The site on this cystatin domain-containing protein from Solanaceae posed a problem of mixed chemistry. A glycine-containing loop offered backbone polar groups, the neighbouring strands and loops offered aliphatic and aromatic side chains, and charges of both signs lay among them. A nanobody had to complement all of these at once. Every structure and binding effect described here was computed, and none was measured.

Target sequence: MRTTAMRSFCPTEHRPLFFPIYYRQIEQSNGFDIYDYPGISSLAGIGPYPEFNEEAELLTELANRAIREYNEKECNVFKYKLLKIEKVNTQLTGYREYFMTVKVFNLTLATPIETFQIHAAKRVYNNDKFILCCRPKEEAADG

Starting nanobody: QVQLQESGGGLVQAGGSLRLSCAASGNTSSINDMGWYRQAPGKEREFVAAINRRGYTDYADSVKGRFTISRDNAKNTVYLQMNSLKPEDTAVYYCASATGKYWGQGTQVTVSS

Folding the sequences together gives this model.
């Protein structure tokens, strides 16, 4: 099965280095984790979307689609089910982009809750929707 | 429950400038991220410029360097300053919320050679 992905939206060479902590967070997490957001700044394009429940129907649809596409890939032997959208960051470019951190259940192993990261986008002026990335969240540093 | 009203369109000679305004009324807390879009006759609507609630901006390549999006949060208004206008910029210009839920009625911009 083929996704209609436009492209990755995390090119580091286009980001200014004015906010080293913010840009390090964006680079290391591919836009999913922001712990120290610089506040009001025209240079910080990806930011938290705490009111994401205002778009719960759309985001649940996108997350379910992303997980279904992940499950359908033969290289992914474990199958998962969406439990909850835990947090969302957004960016507005030519597209409305969502960086969703979600809790999932491993249906294959019936194990405890796991975490996935889903990057999705939609066109603002129609209903075109795209899944750009769907992957398990890697554990924080063992460094 | 949000109403968007564009203004500032009109007829201008090539090389000229216009400033569009998009005033929001109603429950304005739902219009945090905003954009400008345009549609020429017989063409698909296309992205022009976007601004998030923090002031970060992005532009279509065709307008970068000539157009500037800005906002005045105290007035709940978003602006599009259009400089160095070309006949190819002729279109109906719309403002919209980033979710696509709220749209203005559109304002005509006509650039004559």
């Amino acid at each position: 099965m083929r996704t209609t992905a436009m492209r990755s939206f995390c090119p580091t060479e286009h980001r200014p280095l004015f906010f080293p902590i913010y840009y390090r967070q964006i680079e290391q997490s591919n836009g999913f984790d922001i712990y120290d957001y610089p506040g009001i700044s025209s240079l910080a394009g990806i930011g938290p979307y705490p009111e994401f429940n205002e778009e719960a129907e759309l985001l649940t649809e996108l997350a379910n689609r992303a997980i279904r596409e992940y499950n359908e890939k033969e290289c992914n032997v474990f199958k998962y089910k969406l439990l909850k959208i835990e947090k969302v960051n957004t960016q507005l470019t030519g597209y409305r982009e969502y960086f969703m951190t979600v809790k999932v259940f491993n249906l294959t192993l019936a194990t405890p809750i796991e975490t996935f990261q889903i990057h999705a986008a939609k066109r603002v002026y129609n209903n075109d929707k795209f899944i750009l990335c769907c992957r398990p969240k890697e554990e924080a540093a063992d460094g | 429950q949000v109403q968007l009203q564009e203004s500032g369109g009109g007829l201008v000679q090539a090389g000229g400038s216009l400033r569009l305004s998009c005033a929001a009324s109603g429950n304005t807390s739902s219009i945090n991220d905003m954009g400008w879009y345009r549609q020429a006759p017989g063409k698909e609507r296309e992205f022009v410029a976007a601004i998030n609630r923090r002031g970060y901006t992005d532009y279509a390549d065709s307008v970068k360097g000539r157009f500037t999006i800005s906002r005045d949060n105290a007035k709940n208004t978003v602006y599009l300053q259009m400089n160095s206008l070309k006949p190819e910029d002729t279109a109906v210009y719309y403002c919209a919320s980033a979710t696509g839920k709220y749209w203005g009625q559109g304002t005509q911009v006509t650039v004559s050679s």

Residues are numbered sequentially along each chain, without an antibody numbering scheme.

## Y56F in CDR2

With Y56F, the predicted association of the binder with the target improved. Tyr56 had lain against the target loop from Ser42 to Gly45, and phenylalanine touched the same four residues. The contacts did not explain the gain, although shedding a hydroxyl may have lowered the cost of burying the ring. This design became the parent sequence.

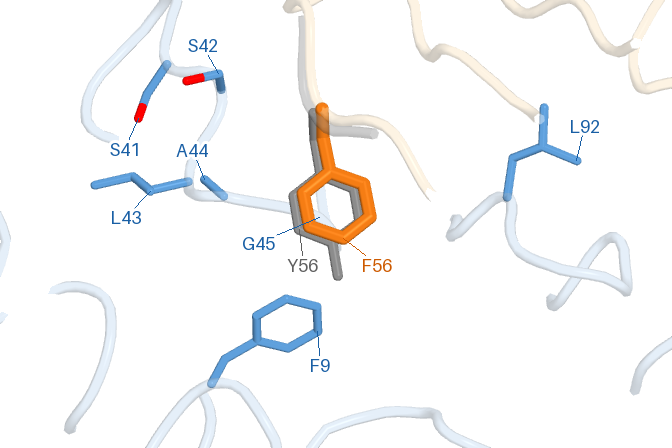
Y56F beside target Ser42 to Gly45, with the old side chain gray, the new one orange and target residues blue. Throughout, dashed lines are the polar contacts of just the one model drawn; the description keeps to bonds found in a majority of the models.

## R53K in CDR2

By the model's reckoning, the R53K variant was a far weaker binder than the parent sequence. Lysine kept the salt bridge to target Glu51 and avoided arginine's proximity to the like-charged target Arg96. However, the pose shifted, and binder Asn32 lost its hydrogen bond to Glu51. Arginine's reach and planar guanidinium group probably mattered beyond its charge.

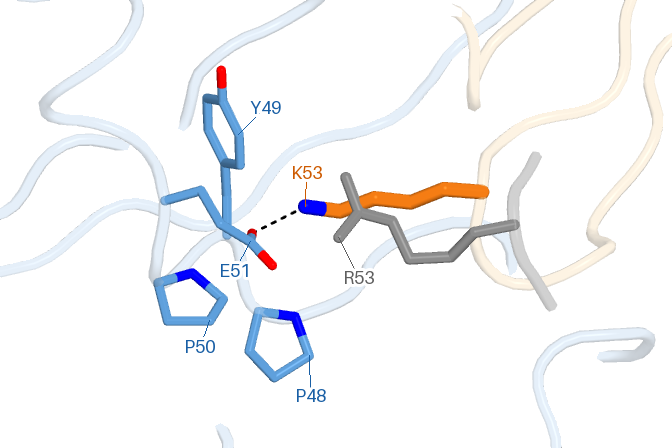
R53K with target Pro48, Tyr49, Pro50 and Glu51.

## I51L in CDR2

The I51L variant was predicted to be a stronger binder than the parent sequence. Either side chain only grazed target Leu92, so the effect was probably indirect, through the seating of CDR2. Binder Phe56 exchanged target Leu43 for Gln91, while hydrogen bonds from binder Asn32 to target Glu51 and from the binder Thr99 backbone to target Lys122 disappeared. The parent sequence now carried Y56F+I51L.

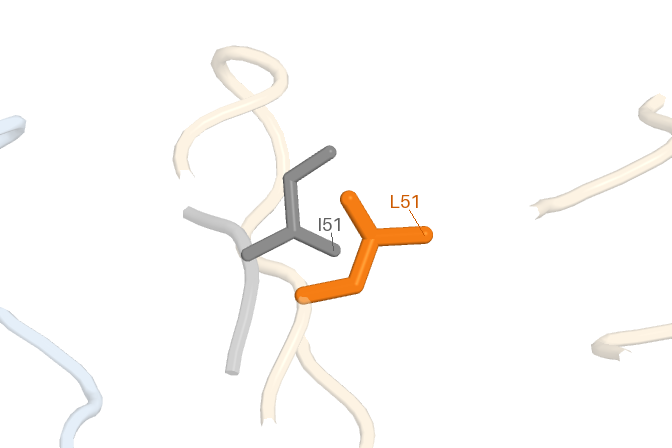
I51L, with no target residue near enough to be drawn.

## A96P in CDR3

A96P weakened predicted binding relative to the parent sequence. Alanine had made no consistent target contact, whereas proline met target Val124. Binder Asn52 moved its hydrogen bond from the backbone of target Gly45 to that of Leu92, and the Thr99 bond to target Lys122 returned. The bulkier residue may have disturbed the base of CDR3.

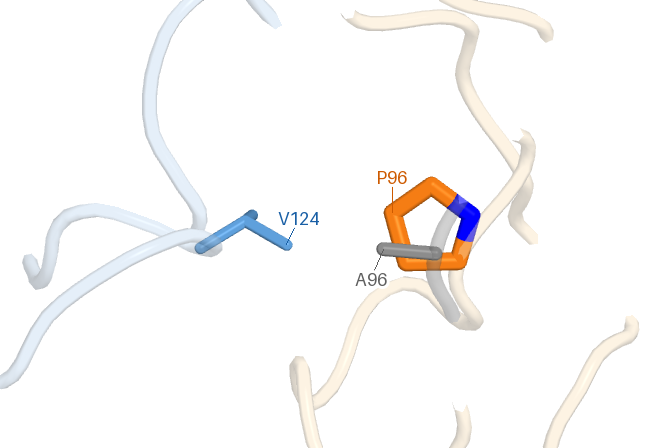
A96P beside target Val124.

## D33W in CDR1

Carrying D33W, the binder was expected to bind far worse than the parent sequence. Aspartate had formed a salt bridge with target Arg96, and with tryptophan no reliable complex emerged. Loss of the charge pair was a likely cause, perhaps compounded by the bulk of the indole.

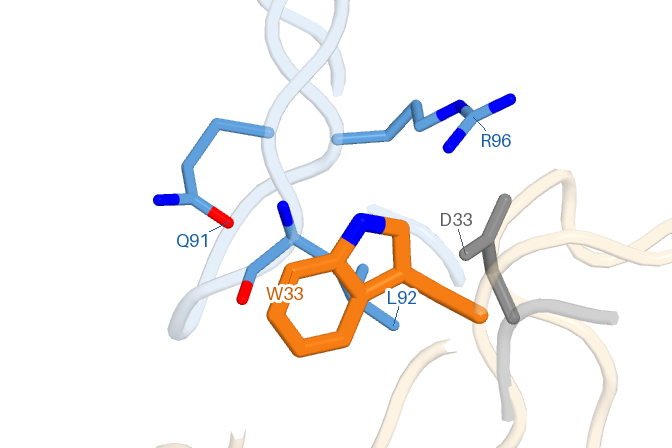
D33W laid onto the earlier pose, with target Gln91, Leu92 and Arg96.

## F56W in CDR2

With F56W, the modelled association deteriorated. Phenylalanine had rested on target Ala44, Gly45 and Gln91; tryptophan left Gln91 and spread across Ser42 to Gly45 and Thr93. Binder Asn52 and Arg54 also found new partners, suggesting that the larger ring displaced CDR2. Like tyrosine, it carried a polar group and fared less well than phenylalanine.

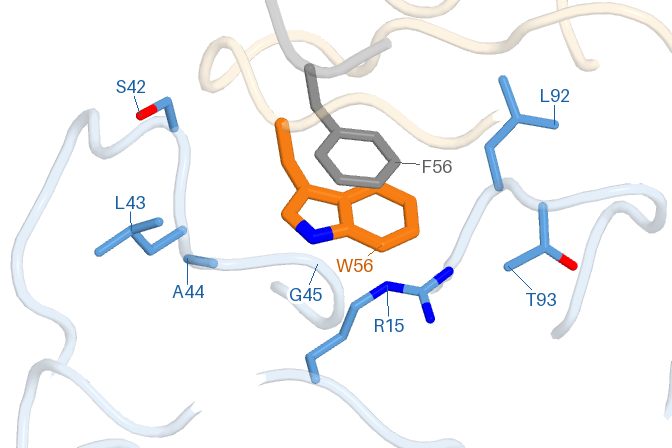
F56W with target Ser42 to Gly45, Leu92 and Thr93.

## A98F in CDR3

The model rated the A98F variant about as good a binder as the parent sequence. Alanine had touched target Leu92 and Arg96. Phenylalanine added target Tyr49, Thr90 and Tyr98, plus a backbone hydrogen bond to Arg96, but binder Asp33 lost its salt bridge. The gains and the loss plausibly cancelled, and alanine was retained.

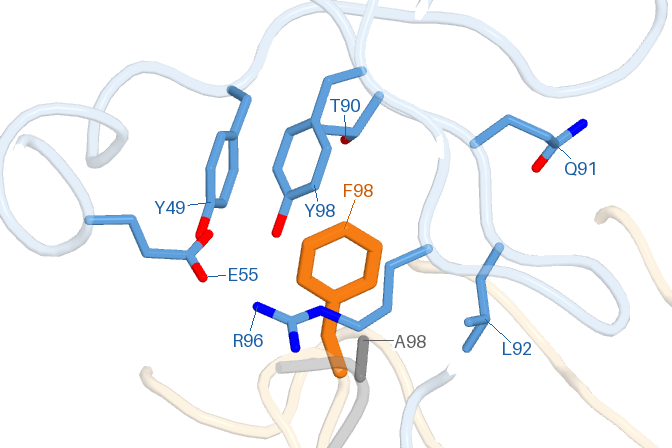
A98F among target Tyr49, Thr90, Leu92, Arg96 and Tyr98.

## L51S in CDR2

The L51S variant was predicted to be a far weaker binder than the parent sequence. Leucine had scarcely reached target Leu92, yet serine left the model unable to place the binder with confidence. This suggested a structural role, in which a sizeable hydrophobic side chain supported CDR2 from within.

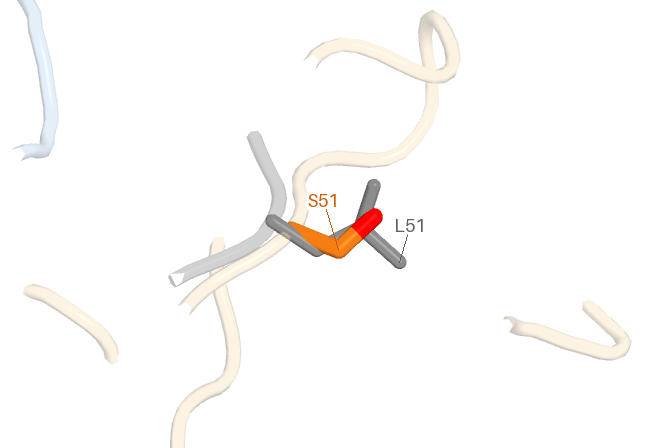
L51S laid onto the earlier pose, with no target residue close enough to show.

## G100A in CDR3

G100A left computed binding essentially level with the parent sequence. The added methyl group turned a glancing approach to target Val124 into a packing contact. There was evidently room for it but little to gain, and glycine stayed.

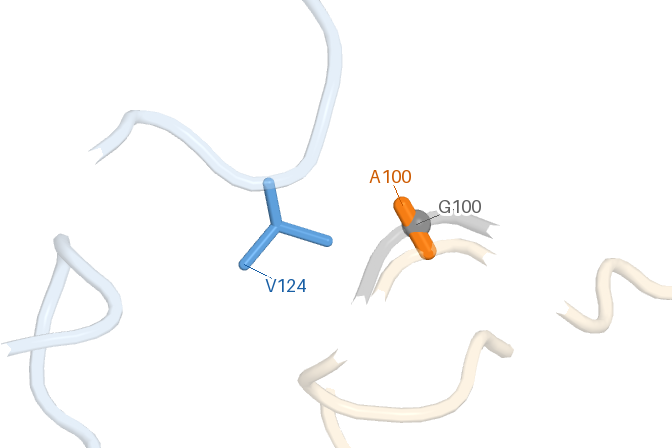
G100A beside target Val124.

## R54K in CDR2

Carrying R54K, the binder was predicted to bind worse than the parent sequence. Arginine had hydrogen-bonded to the backbone of target Gly45 and Pro48 while lying against Gly47. Lysine instead met target Tyr37 and made a backbone-to-backbone bond with Ser41, and binder Phe56 slid from target Gln91 toward Ser42 and Leu43. A single ammonium group presumably could not span the loop carbonyls as guanidinium had.

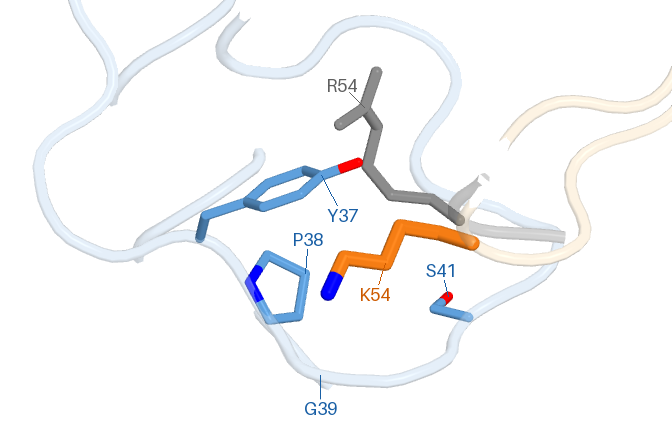
R54K, with the earlier binder laid onto the new pose, beside target Tyr37, Pro38, Gly39 and Ser41.

## A98Y in CDR3

With A98Y, the predicted association deteriorated sharply. Tyrosine kept alanine's contacts with target Leu92 and Arg96, added Tyr95, and hydrogen-bonded to the backbone of Gln91 and Tyr95. Binder Phe56, however, lost target Gln91. Since phenylalanine had been tolerated, the hydroxyl was the probable liability, perhaps satisfied only at the expense of the surrounding fit.

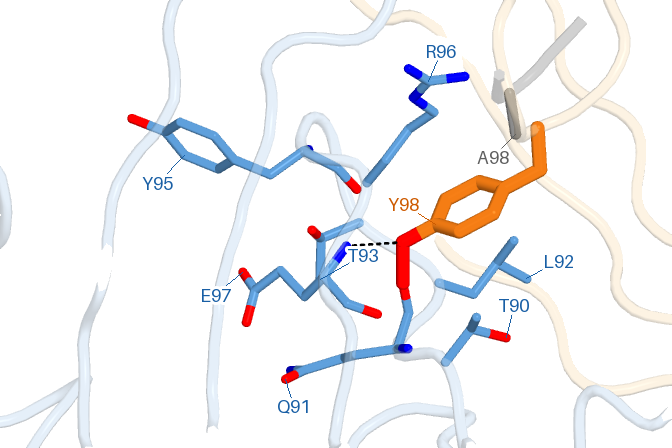
A98Y with target Gln91, Leu92, Tyr95 and Arg96.

## D58S in CDR2

By the model's estimate, the D58S variant was a much weaker binder than the parent sequence. Aspartate had rested against target Thr93 without a salt bridge, yet serine gave no dependable binding arrangement. That modest contact did not account for so large an effect.

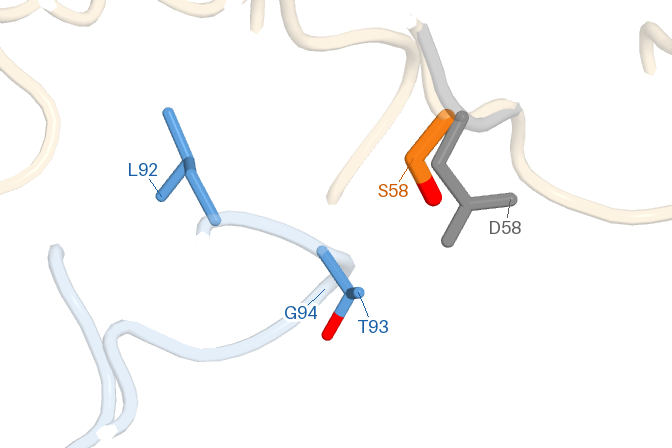
D58S laid onto the earlier pose, with target Leu92, Thr93 and Gly94.

## D58T in CDR2

The D58T variant was computed to bind far more weakly than the parent sequence. Although closer to aspartate in size, threonine likewise gave no credible pose beside target Thr93. Together, the two substitutions suggested that the carboxylate's charge or shape mattered.

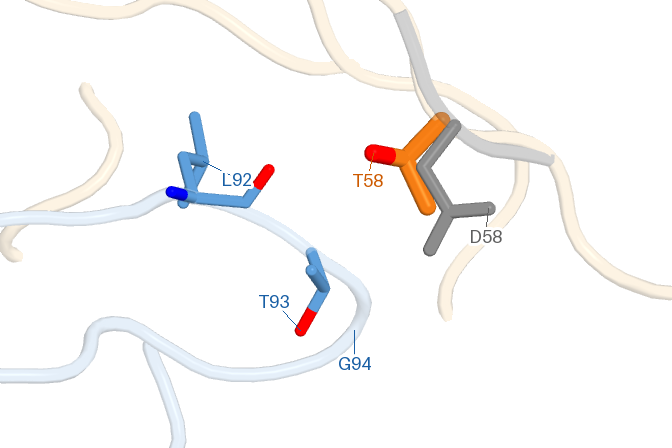
D58T superposed on the earlier pose, near target Leu92, Thr93 and Gly94.

## A96V in CDR3

A96V brought a large fall in predicted binding from the parent sequence. Unlike alanine, valine reached target Val124, and binder Tyr37 gained a hydrogen bond to the backbone of target Gly94. These additions did not explain the decline. As with proline, extra bulk may have unsettled the base of CDR3.

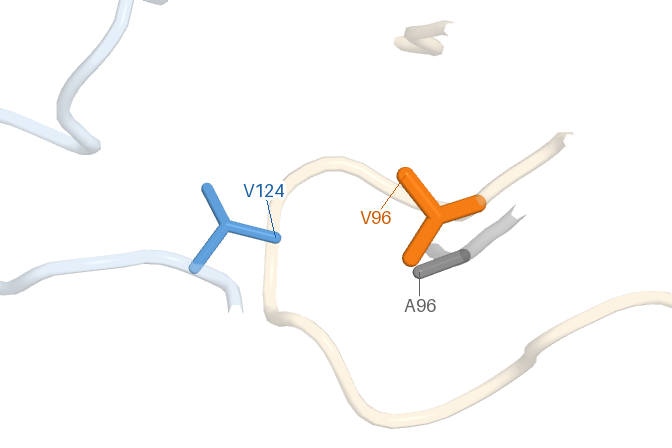
A96V next to target Val124.

## A98Q in CDR3

Carrying A98Q, the binder was modelled as binding far worse than the parent sequence. Glutamine kept target Leu92 but lost Arg96, and binder Phe56 again parted from target Gln91. New contacts from binder Glu44 and Arg45 to target Tyr125 did not compensate. As with tyrosine, a polar tip seemed ill suited to this position.

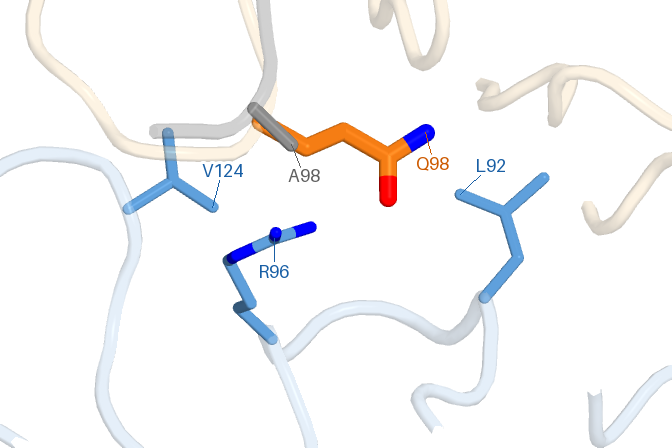
A98Q with target Leu92, Arg96 and Val124.

## S97T in CDR3

With S97T, the predicted association held steady. Serine and threonine alike only brushed target Val124, so the extra methyl apparently had little to engage. Serine was kept.

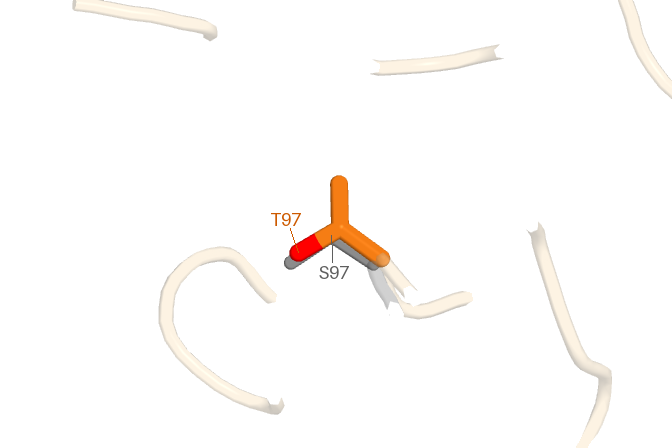
S97T, with no target residue within drawing distance.

## D33V in CDR1

In the model, the D33V variant was a far weaker binder than the parent sequence. Valine could not replace the salt bridge to target Arg96, and no trustworthy pose was found. That a compact residue fared like tryptophan pointed to the missing carboxylate more than to crowding.

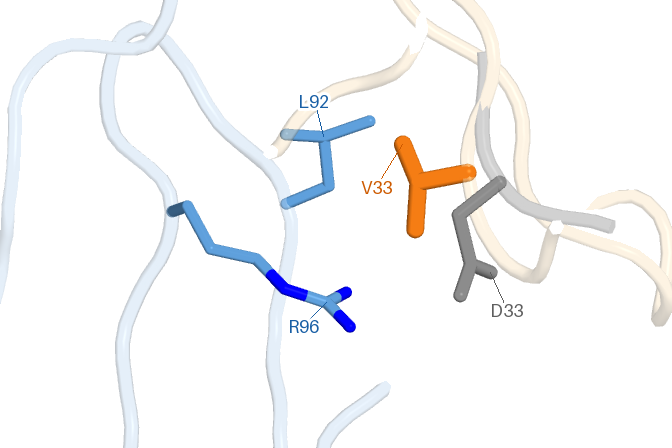
D33V laid onto the earlier pose, with target Leu92 and Arg96.

## The resulting nanobody

The best design carried Y56F+I51L. It had a confidently modelled interface and was predicted to bind far better than the starting nanobody.

Final sequence: QVQLQESGGGLVQAGGSLRLSCAASGNTSSINDMGWYRQAPGKEREFVAALNRRGFTDYADSVKGRFTISRDNAKNTVYLQMNSLKPEDTAVYYCASATGKYWGQGTQVTVSS

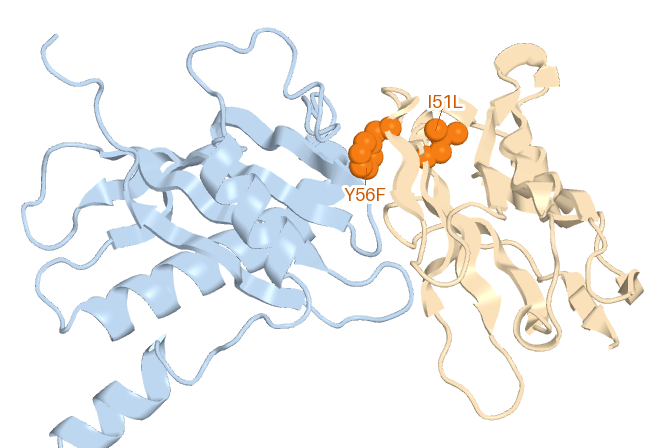
The final complex, with the target pale blue, the binder pale orange and the Y56F+I51L side chains as orange spheres.

## What the target asked of a binder

The predictions favored an aspartate at binder position 33, opposite target Arg96, and arginines at 53 and 54, facing target Glu51 and the backbone of Gly45 and Pro48 respectively. They favored phenylalanine at 56 against target Ala44, Gly45 and Gln91, aspartate at 58 beside target Thr93, and leucine at 51, probably as internal support. Position 98 suited a nonpolar side chain over target Leu92 and Arg96, with alanine sufficient.

Other contacts went untested. Binder Tyr37, Arg45 and Trp103 covered the target's Val124 and Tyr125 patch, while binder Phe47, Ala50, Asn52 and Thr99 met target Thr93 and Gly94, Leu92, Gly45 and Gln91, and Glu55, respectively.

The models disfavored removing either aspartate, exchanging either CDR2 arginine for lysine, placing serine at 51, enlarging positions 56 or 96, and introducing a polar tip at 98. Small additions at 97 and 100 were neutral. Extra contacts alone were a poor guide to predicted affinity.